Substitution variants of a nanobody against a cysteine-rich repeat domain protein

The starting design is a 118-residue nanobody (VHH) that sits against a cysteine-rich repeat domain protein from Pleurocapsales, using its framework as well as its CDR loops. Every structure and binding effect described here is a computational prediction, not a measurement.

Target sequence: MKNYLLKFIRLTTLVSVPASLFTITLNFPATAASFGACASSLIDSGITGDQAATACAAALEPKELSACVEKIKNNTAIAGEEALQACYRVRRPAELASCVTSINEQVGGEGKLMALNNCRSSLLPKRYADCVTGLTGSIPNLSGVKAMESCISAETFPPVLFPGQSN

Starting design: QVQLVESGGGLVQPGGSLRLSCVASGFTFDYPNPNWFRQAPGKEREFVAGVYWSTGSTYYADSVKGRFTVSRDDAKNTVYLQMNSLKPEDTGVYYCKRVIRRSREKLWGQGTQVTVSS

A model of the two together, with the target as the first chain:
Amino acid sequence: MKNYLLKFIRLTTLVSVPASLFTITLNFPATAASFGACASSLIDSGITGDQAATACAAALEPKELSACVEKIKNNTAIAGEEALQACYRVRRPAELASCVTSINEQVGGEGKLMALNNCRSSLLPKRYADCVTGLTGSIPNLSGVKAMESCISAETFPPVLFPGQSN
Amino acid sequence: QVQLVESGGGLVQPGGSLRLSCVASGFTFDYPNPNWFRQAPGKEREFVAGVYWSTGSTYYADSVKGRFTVSRDDAKNTVYLQMNSLKPEDTGVYYCKRVIRRSREKLWGQGTQVTVSS
Repeated sequence: MKNYLLKFIRLTTLVSVPASLFTITLNFPATAASFGACASSLIDSGITGDQAATACAAALEPKELSACVEKIKNNTAIAGEEALQACYRVRRPAELASCVTSINEQVGGEGKLMALNNCRSSLLPKRYADCVTGLTGSIPNLSGVKAMESCISAETFPPVLFPGQSN
Repeated sequence: QVQLVESGGGLVQPGGSLRLSCVASGFTFDYPNPNWFRQAPGKEREFVAGVYWSTGSTYYADSVKGRFTVSRDDAKNTVYLQMNSLKPEDTGVYYCKRVIRRSREKLWGQGTQVTVSS
């Protein structure tokens, strides 16, 4: 009984080998070049050399950090240092950057810090951005700030849906 | 249906000035915010300046604050970029961009070349 179980275990491990090769290529870790590319991109975004070294060294994915900062800095009036603080060790940097830039395209620079903070703190940054851009695109004279407040508040337990649970 | 045409680019010495124009043709009711972008050779396109339609507030990239001024003339459907104290680093192709408010469609002009060199 034990011997044929070991044979089945060995056969199942052999079948998994091709998937391991595929995951290795998809999950290739950071290299020396990727840390250098991260630092160079942050410096081009107005970050000091010391801050760039610190931020890139702490990043699990250095290129994702710098891409987040670059996208926000290049597509908004947000300074590179503010973008770095938001992108630093955020769970999904690309979603953060897309959220911030999509809102900025719709409502301009008014409330840019609110957009940055709300996109960082939102449970679903893409849904949050779609809420803001959808409301401001459809409701005349709705301010970007009011849309952002409404959309971030909707990520809580609203009293209309949860009567008797104020707060 | 909406076309954007930039003009006013050229060659200028460091410290000089240029005024860029972006004229939109077609329907203007759904075109809230012109923005200015630029692209230097070998670099990504970057934001320069914009106007928020609801308040008229202007906003600028840090690299151009205090030197560039955006303004608009709604009667002519035109947005201007006044560029003062120009530096060689300001060299590039300048683009006007608009986002259609309701559809969120993005429209780009063809660009105008600005060259700052002695």

Numbering is sequential along each chain and follows no antibody scheme. In the binder's framework, F37 and F47 lie against target N75, and F47 also touches target T76 and A77 and makes a main-chain hydrogen bond with target N74. Binder E46 forms a salt bridge with target K73, while binder E44 sits near the like-charged target E70. In CDR2, binder Y52, T55 and Y59 meet the target stretch from V107 to E110. In CDR3, binder K97 and K106 pair with target E105, and binder R104 rests on target Q106 and T133. Each variant is built on and compared with the template, the best design so far.

1. The R102->N variant is predicted to be a far weaker binder than the template. In CDR3, R102 only grazes target G137, yet with asparagine the binder has no reliable modelled placement. So light a contact does not explain the loss.

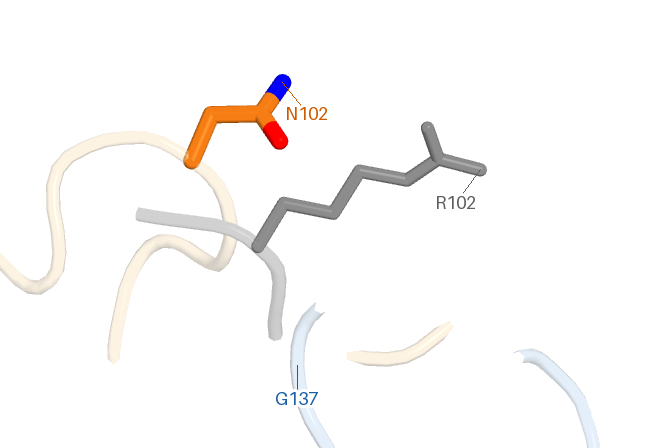
R102->N beside target G137, with the old side chain in gray, the new one in orange and the target in blue. These views use one predicted model apiece and draw its polar contacts as dashes; the text follows the consensus of the predictions, so the two can differ.

2. For Y52->R, predicted affinity is improved. The CDR2 tyrosine lies against target V107 and E110; arginine stays against E110 and hydrogen bonds to the V107 backbone. Binder N33 gains contact with target G108, while binder T55 loses its hydrogen bond to target E110. A long, positive hydrogen-bond donor probably suits this patch of backbone carbonyls beside an acidic residue. This variant becomes the template.

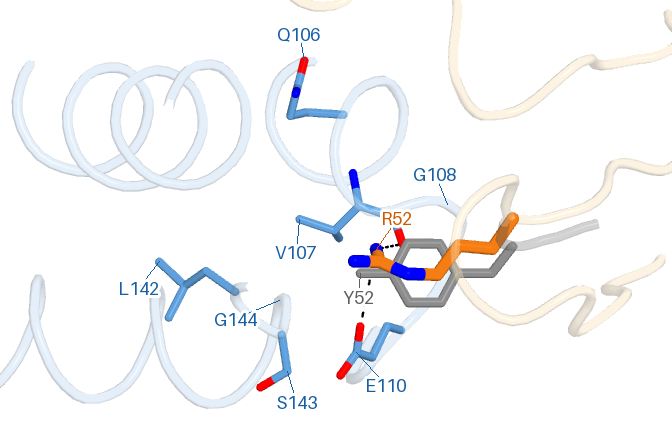
Y52->R with target Q106, V107, G108, E110 and L142 to G144.

3. Computed affinity following S54->V turns out far lower. S54, in CDR2, has no lasting contact with the target, and the valine variant cannot be placed with confidence. A branched, nonpolar side chain may disturb the loop, but no lost contact accounts for the result.

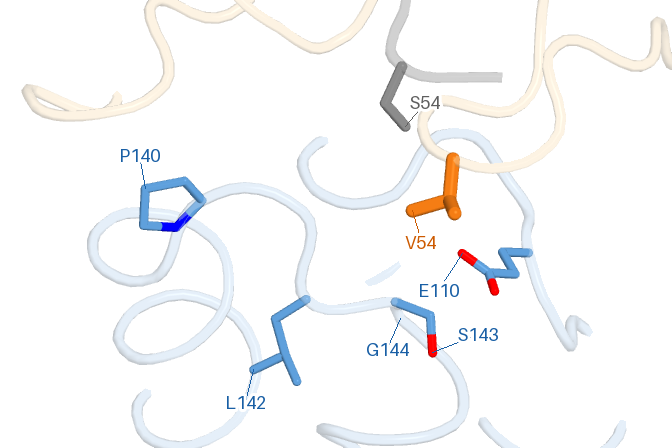
S54->V with target E110, P140 and L142 to G144.

4. With N33->W, predicted affinity decreases relative to the template. In CDR1, N33 hydrogen bonds to the backbone of target Q106 and touches target G108. Tryptophan keeps neither interaction, although binder W53 now reaches target V107. The site seems to suit a compact amide that can bond to the main chain.

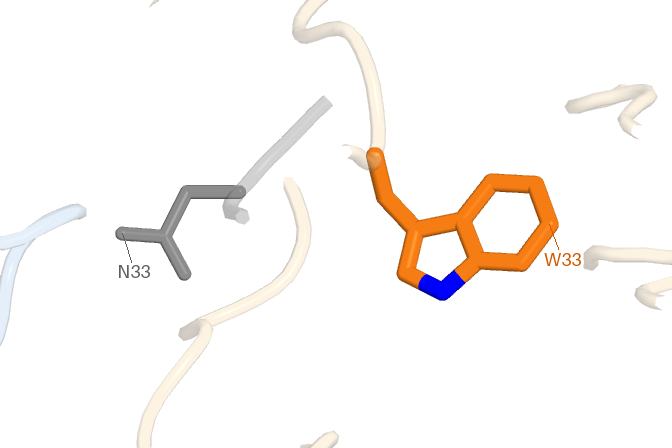
N33->W, with the old binder laid onto the new pose and no target residue near enough to draw.

5. The binder bearing R104->T is expected to engage the target much less tightly than the template does. R104, in CDR3, rests on target T133, and with threonine the binder's position becomes uncertain. The reach or the charge of arginine may be what is missed.

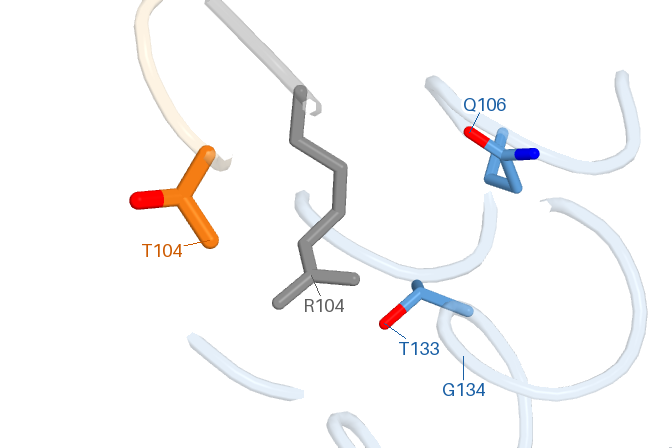
R104->T with target Q106, T133 and G134.

6. W53->L appears, in the prediction, to improve binding. Neither residue makes a steady target contact from this CDR2 position, so the contacts leave the gain unexplained. An indirect effect on the loop that carries binder R52 is possible. L53 joins R52 in the template.

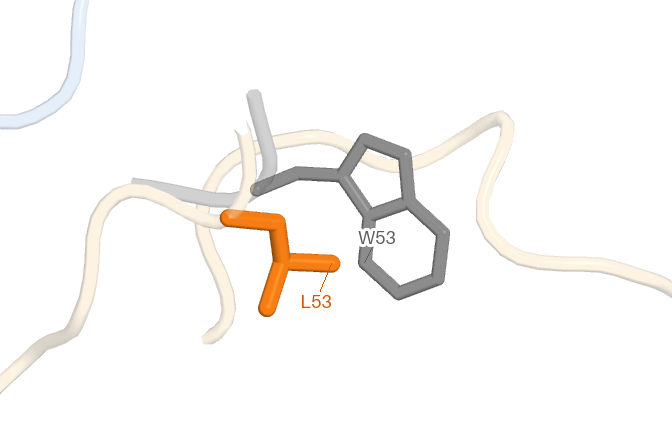
W53->L, with no target residue near enough to draw.

7. The R104->Y variant is modelled as a much weaker binder than the template. In the current template, R104 both touches and hydrogen bonds to target T133; the tyrosine variant finds no dependable pose. Since a large aromatic residue fares as poorly as threonine, bulk alone seems insufficient, which points to arginine's flexible, charged side chain.

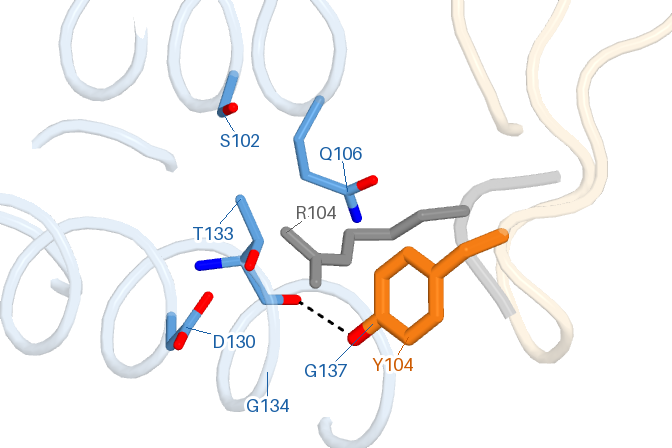
R104->Y with target S102, Q106, D130, T133, G134 and G137.

8. For Y59->S, predicted affinity is essentially unaltered. The CDR2 tyrosine lies on target A77 and G108, whereas serine hydrogen bonds to the G108 backbone through both its main chain and its hydroxyl, and touches target G109. Binder R52 gives up a salt bridge with target E110 and bonds to the backbone of target T136 and P140. The new polar contacts may offset what is lost. The template keeps Y59.

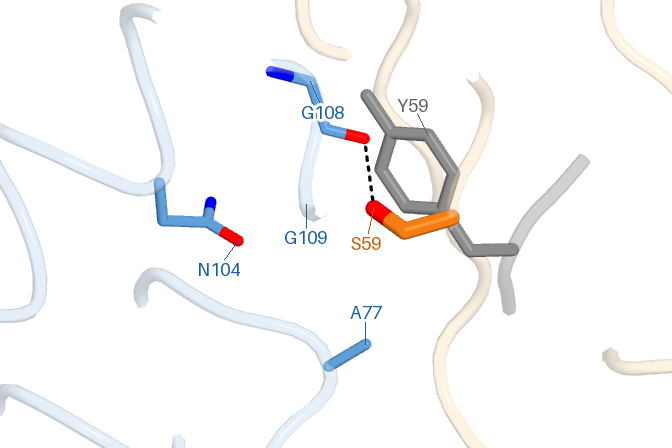
Y59->S with target A77, N104, G108 and G109.

9. Modelled affinity following Y59->K turns out far lower. The ring that covers target A77 and G108 is removed, and no trustworthy pose emerges. Lysine presumably offers neither the flat surface of tyrosine nor the short hydrogen-bonding reach of serine, and its charge may be unwelcome near target K112.

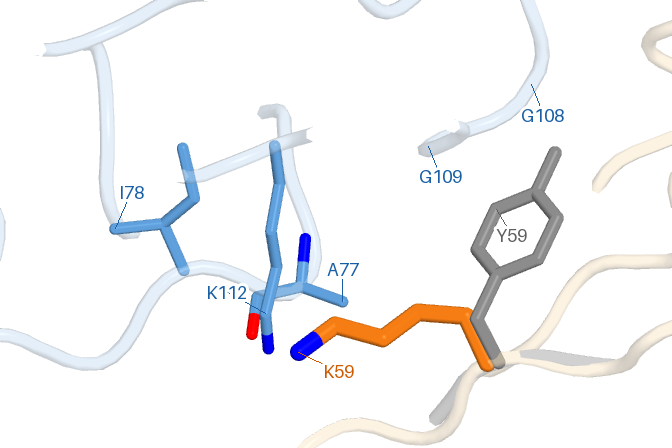
Y59->K laid onto the earlier design's pose, with target A77, I78, G108, G109 and K112.

10. With R104->P, expected affinity falls sharply relative to the template. Arginine's hydrogen bond and packing with target T133 give way to a complex that cannot be modelled confidently. Like threonine and tyrosine, proline removes the positive charge, and it may also constrain the CDR3 backbone.

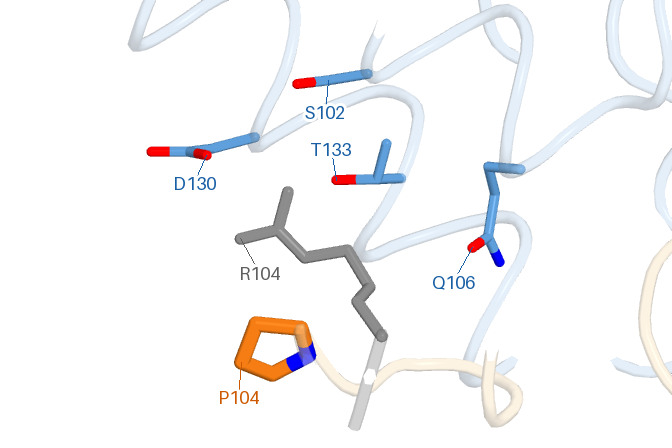
R104->P laid onto the earlier design's pose, with target S102, Q106, D130 and T133.

11. The binder bearing R101->F is predicted to hold the target far less tightly than the template does. In CDR3, R101 lies against target G137, while phenylalanine spreads over target T133, G134 and G137. Binder Y31 and V99 also gain contact with target P140 and E105, respectively. The broader packing does not explain the drop, which suggests that arginine's charged, polar tip matters more than added nonpolar surface.

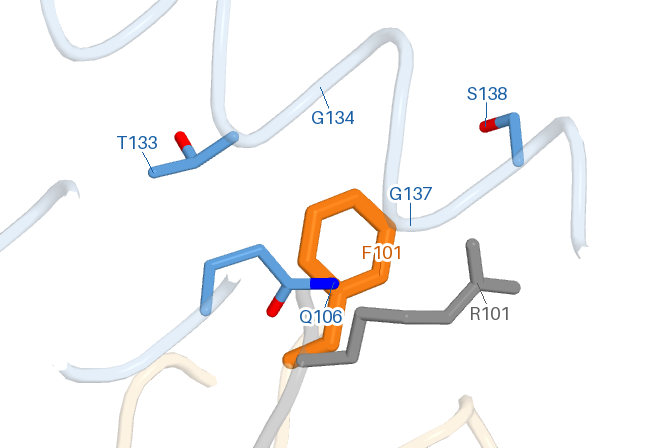
R101->F, with the old binder laid onto the new pose, beside target Q106, T133, G134, G137 and S138.

12. R52->P appears to impair modelled binding severely. Arginine bonds to the backbone of target V107 and forms a salt bridge with target E110; proline only brushes target V107 and G108. The binder shifts, and its N33 loses the hydrogen bond to target Q106. Proline cannot donate a hydrogen bond and may also distort CDR2, so the damage plausibly extends beyond this position.

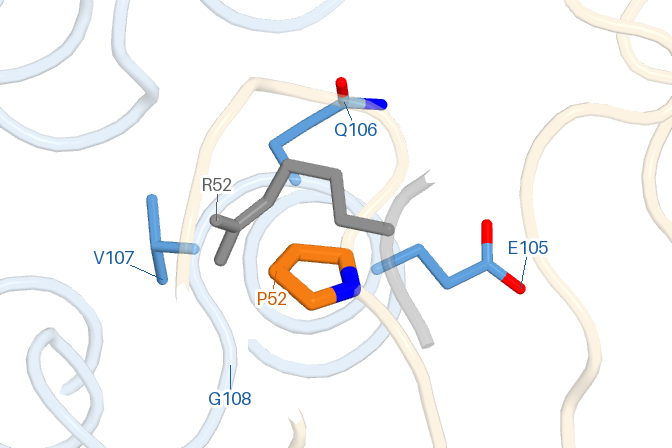
R52->P, with the old binder laid onto the new pose, beside target E105 to G108.

13. The P32->Q variant is computed to be a weaker binder than the template. In CDR1, P32 makes only glancing contact with target Q106, and glutamine makes none that persists. The contacts say little here, though proline's rigidity may help position the neighbouring binder N33.

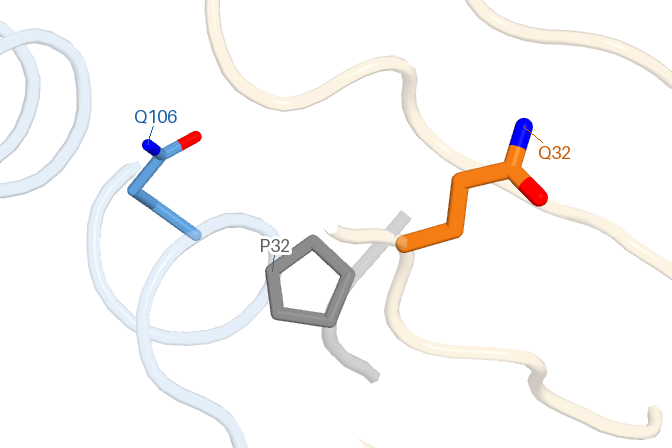
P32->Q beside target Q106.

14. For F29->P, predicted affinity is greatly improved. Neither residue holds a target contact from this CDR1 position, and binder R52 even loses its salt bridge with target E110, so these changes do not account for the gain. Proline may steady the loop in a shape that suits the interface. P29 is carried forward with R52 and L53.

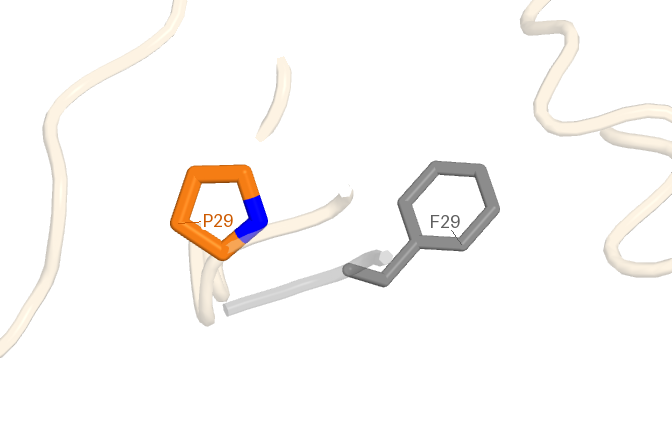
F29->P, with the old binder laid onto the new pose and no target residue near enough to draw.

15. Predicted affinity following N33->S turns out far lower. In the new template, N33 bonds to the backbone of target E105 and Q106 and touches target G108; serine has no stable contact. Binder R52, R101 and R104 also lose interactions with target G108, P140 and T133, respectively, although binder Y59 gains target G109. With serine apparently too short and tryptophan too bulky, asparagine seems to match both the distance and the chemistry.

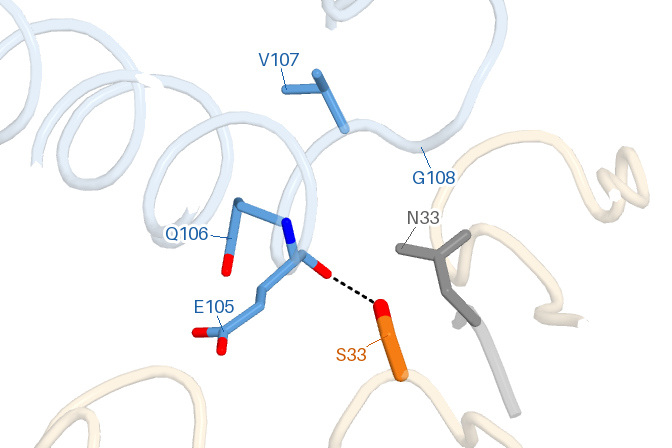
N33->S with target E105 to G108.

16. With Y59->V, computed affinity drops steeply relative to the template. Valine touches target G109 in place of A77 and G108. Binder N33, R52 and R101 lose hydrogen bonds to target E105, G108 and Q106, respectively. Valine has neither tyrosine's broad ring nor serine's compensating hydroxyl, which may explain why the surrounding network loosens.

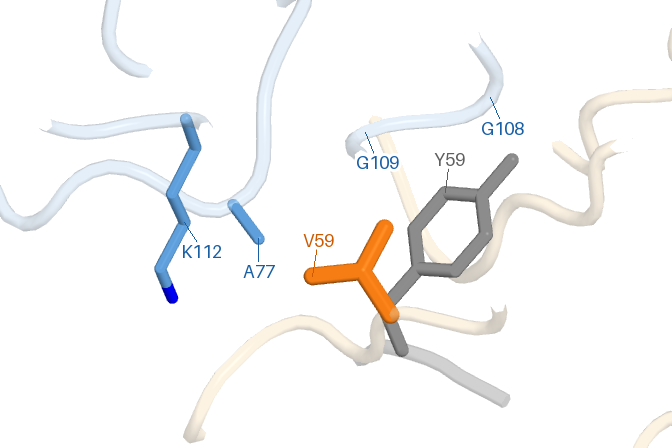
Y59->V with target A77, G108, G109 and K112.

17. The binder bearing R101->E is expected to engage the target far less tightly than the template does. Here R101 bonds through its main chain to target Q106, donates hydrogen bonds to the backbone of target T136 and G137, and lies against target G137 and P140. Glutamate retains only the G137 packing. Binder N33 and R52 lose their hold on target G108, and R52 leaves target E110; new contacts from binder R52 to target L142 and from binder Y59 to target G109 do not compensate. A carboxylate cannot donate hydrogen bonds to backbone carbonyls, a likely reason for the loss.

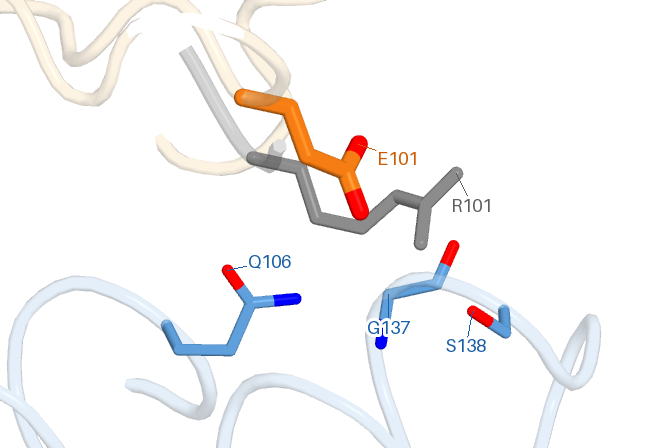
R101->E, with the old binder laid onto the new pose, beside target Q106, G137 and S138.

18. R101->L appears to weaken predicted binding greatly. Leucine still touches target G137, but lacks arginine's hydrogen bonds and its contact with target P140. Taken with phenylalanine and glutamate, this suggests that the position needs a long, positive donor for the carbonyls at the end of the target helix.

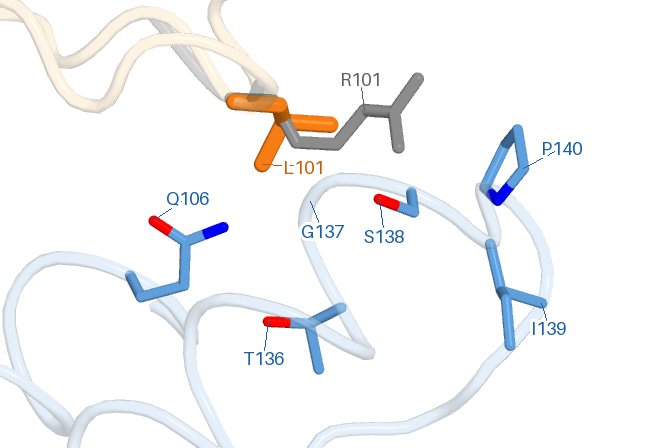
R101->L with target Q106 and T136 to P140.

The best design overall is variant 14, which carries F29->P, Y52->R and W53->L. It is predicted to bind far better than the starting design, and its interface is modelled with confidence.

Final design: QVQLVESGGGLVQPGGSLRLSCVASGFTPDYPNPNWFRQAPGKEREFVAGVRLSTGSTYYADSVKGRFTVSRDDAKNTVYLQMNSLKPEDTGVYYCKRVIRRSREKLWGQGTQVTVSS

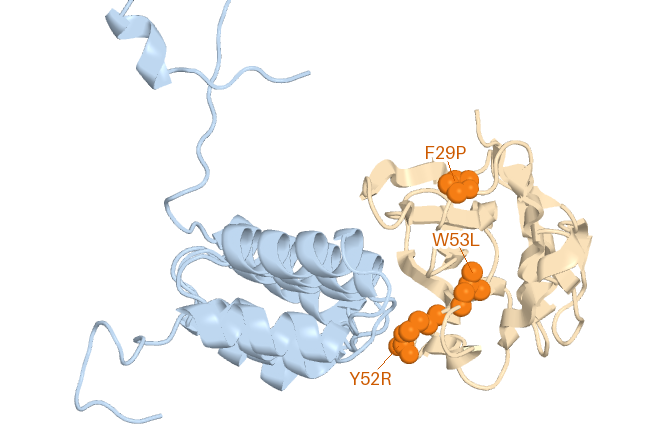
The final complex, with the target in pale blue, the binder in pale orange and the side chains that differ from the start as orange spheres.

The predictions favor a binder that donates hydrogen bonds to the exposed backbone where the target's helices end. That means asparagine at binder position 33 for target E105 and Q106, arginine at 52 for target V107 and G108, and arginine at 101 for target T136 and G137. A salt bridge to target E110 appears dispensable. Arginine is also preferred at binder position 104, against target T133, and position 59 accepts either tyrosine's packing or serine's hydrogen bonding at target G108. The final interface retains binder F37, E46 and F47 along target K73 to A77, and binder K97 and K106 at target E105, though no variant tests these.

Among binder positions with little or no contact, the predictions favor proline at 29 and 32, leucine at 53, serine at 54 and arginine at 102, possibly through loop shape. They disfavor nonpolar or acidic residues at 101, loss of arginine at 104, proline at 52, a much larger or a smaller side chain at 33, and lysine or valine at 59.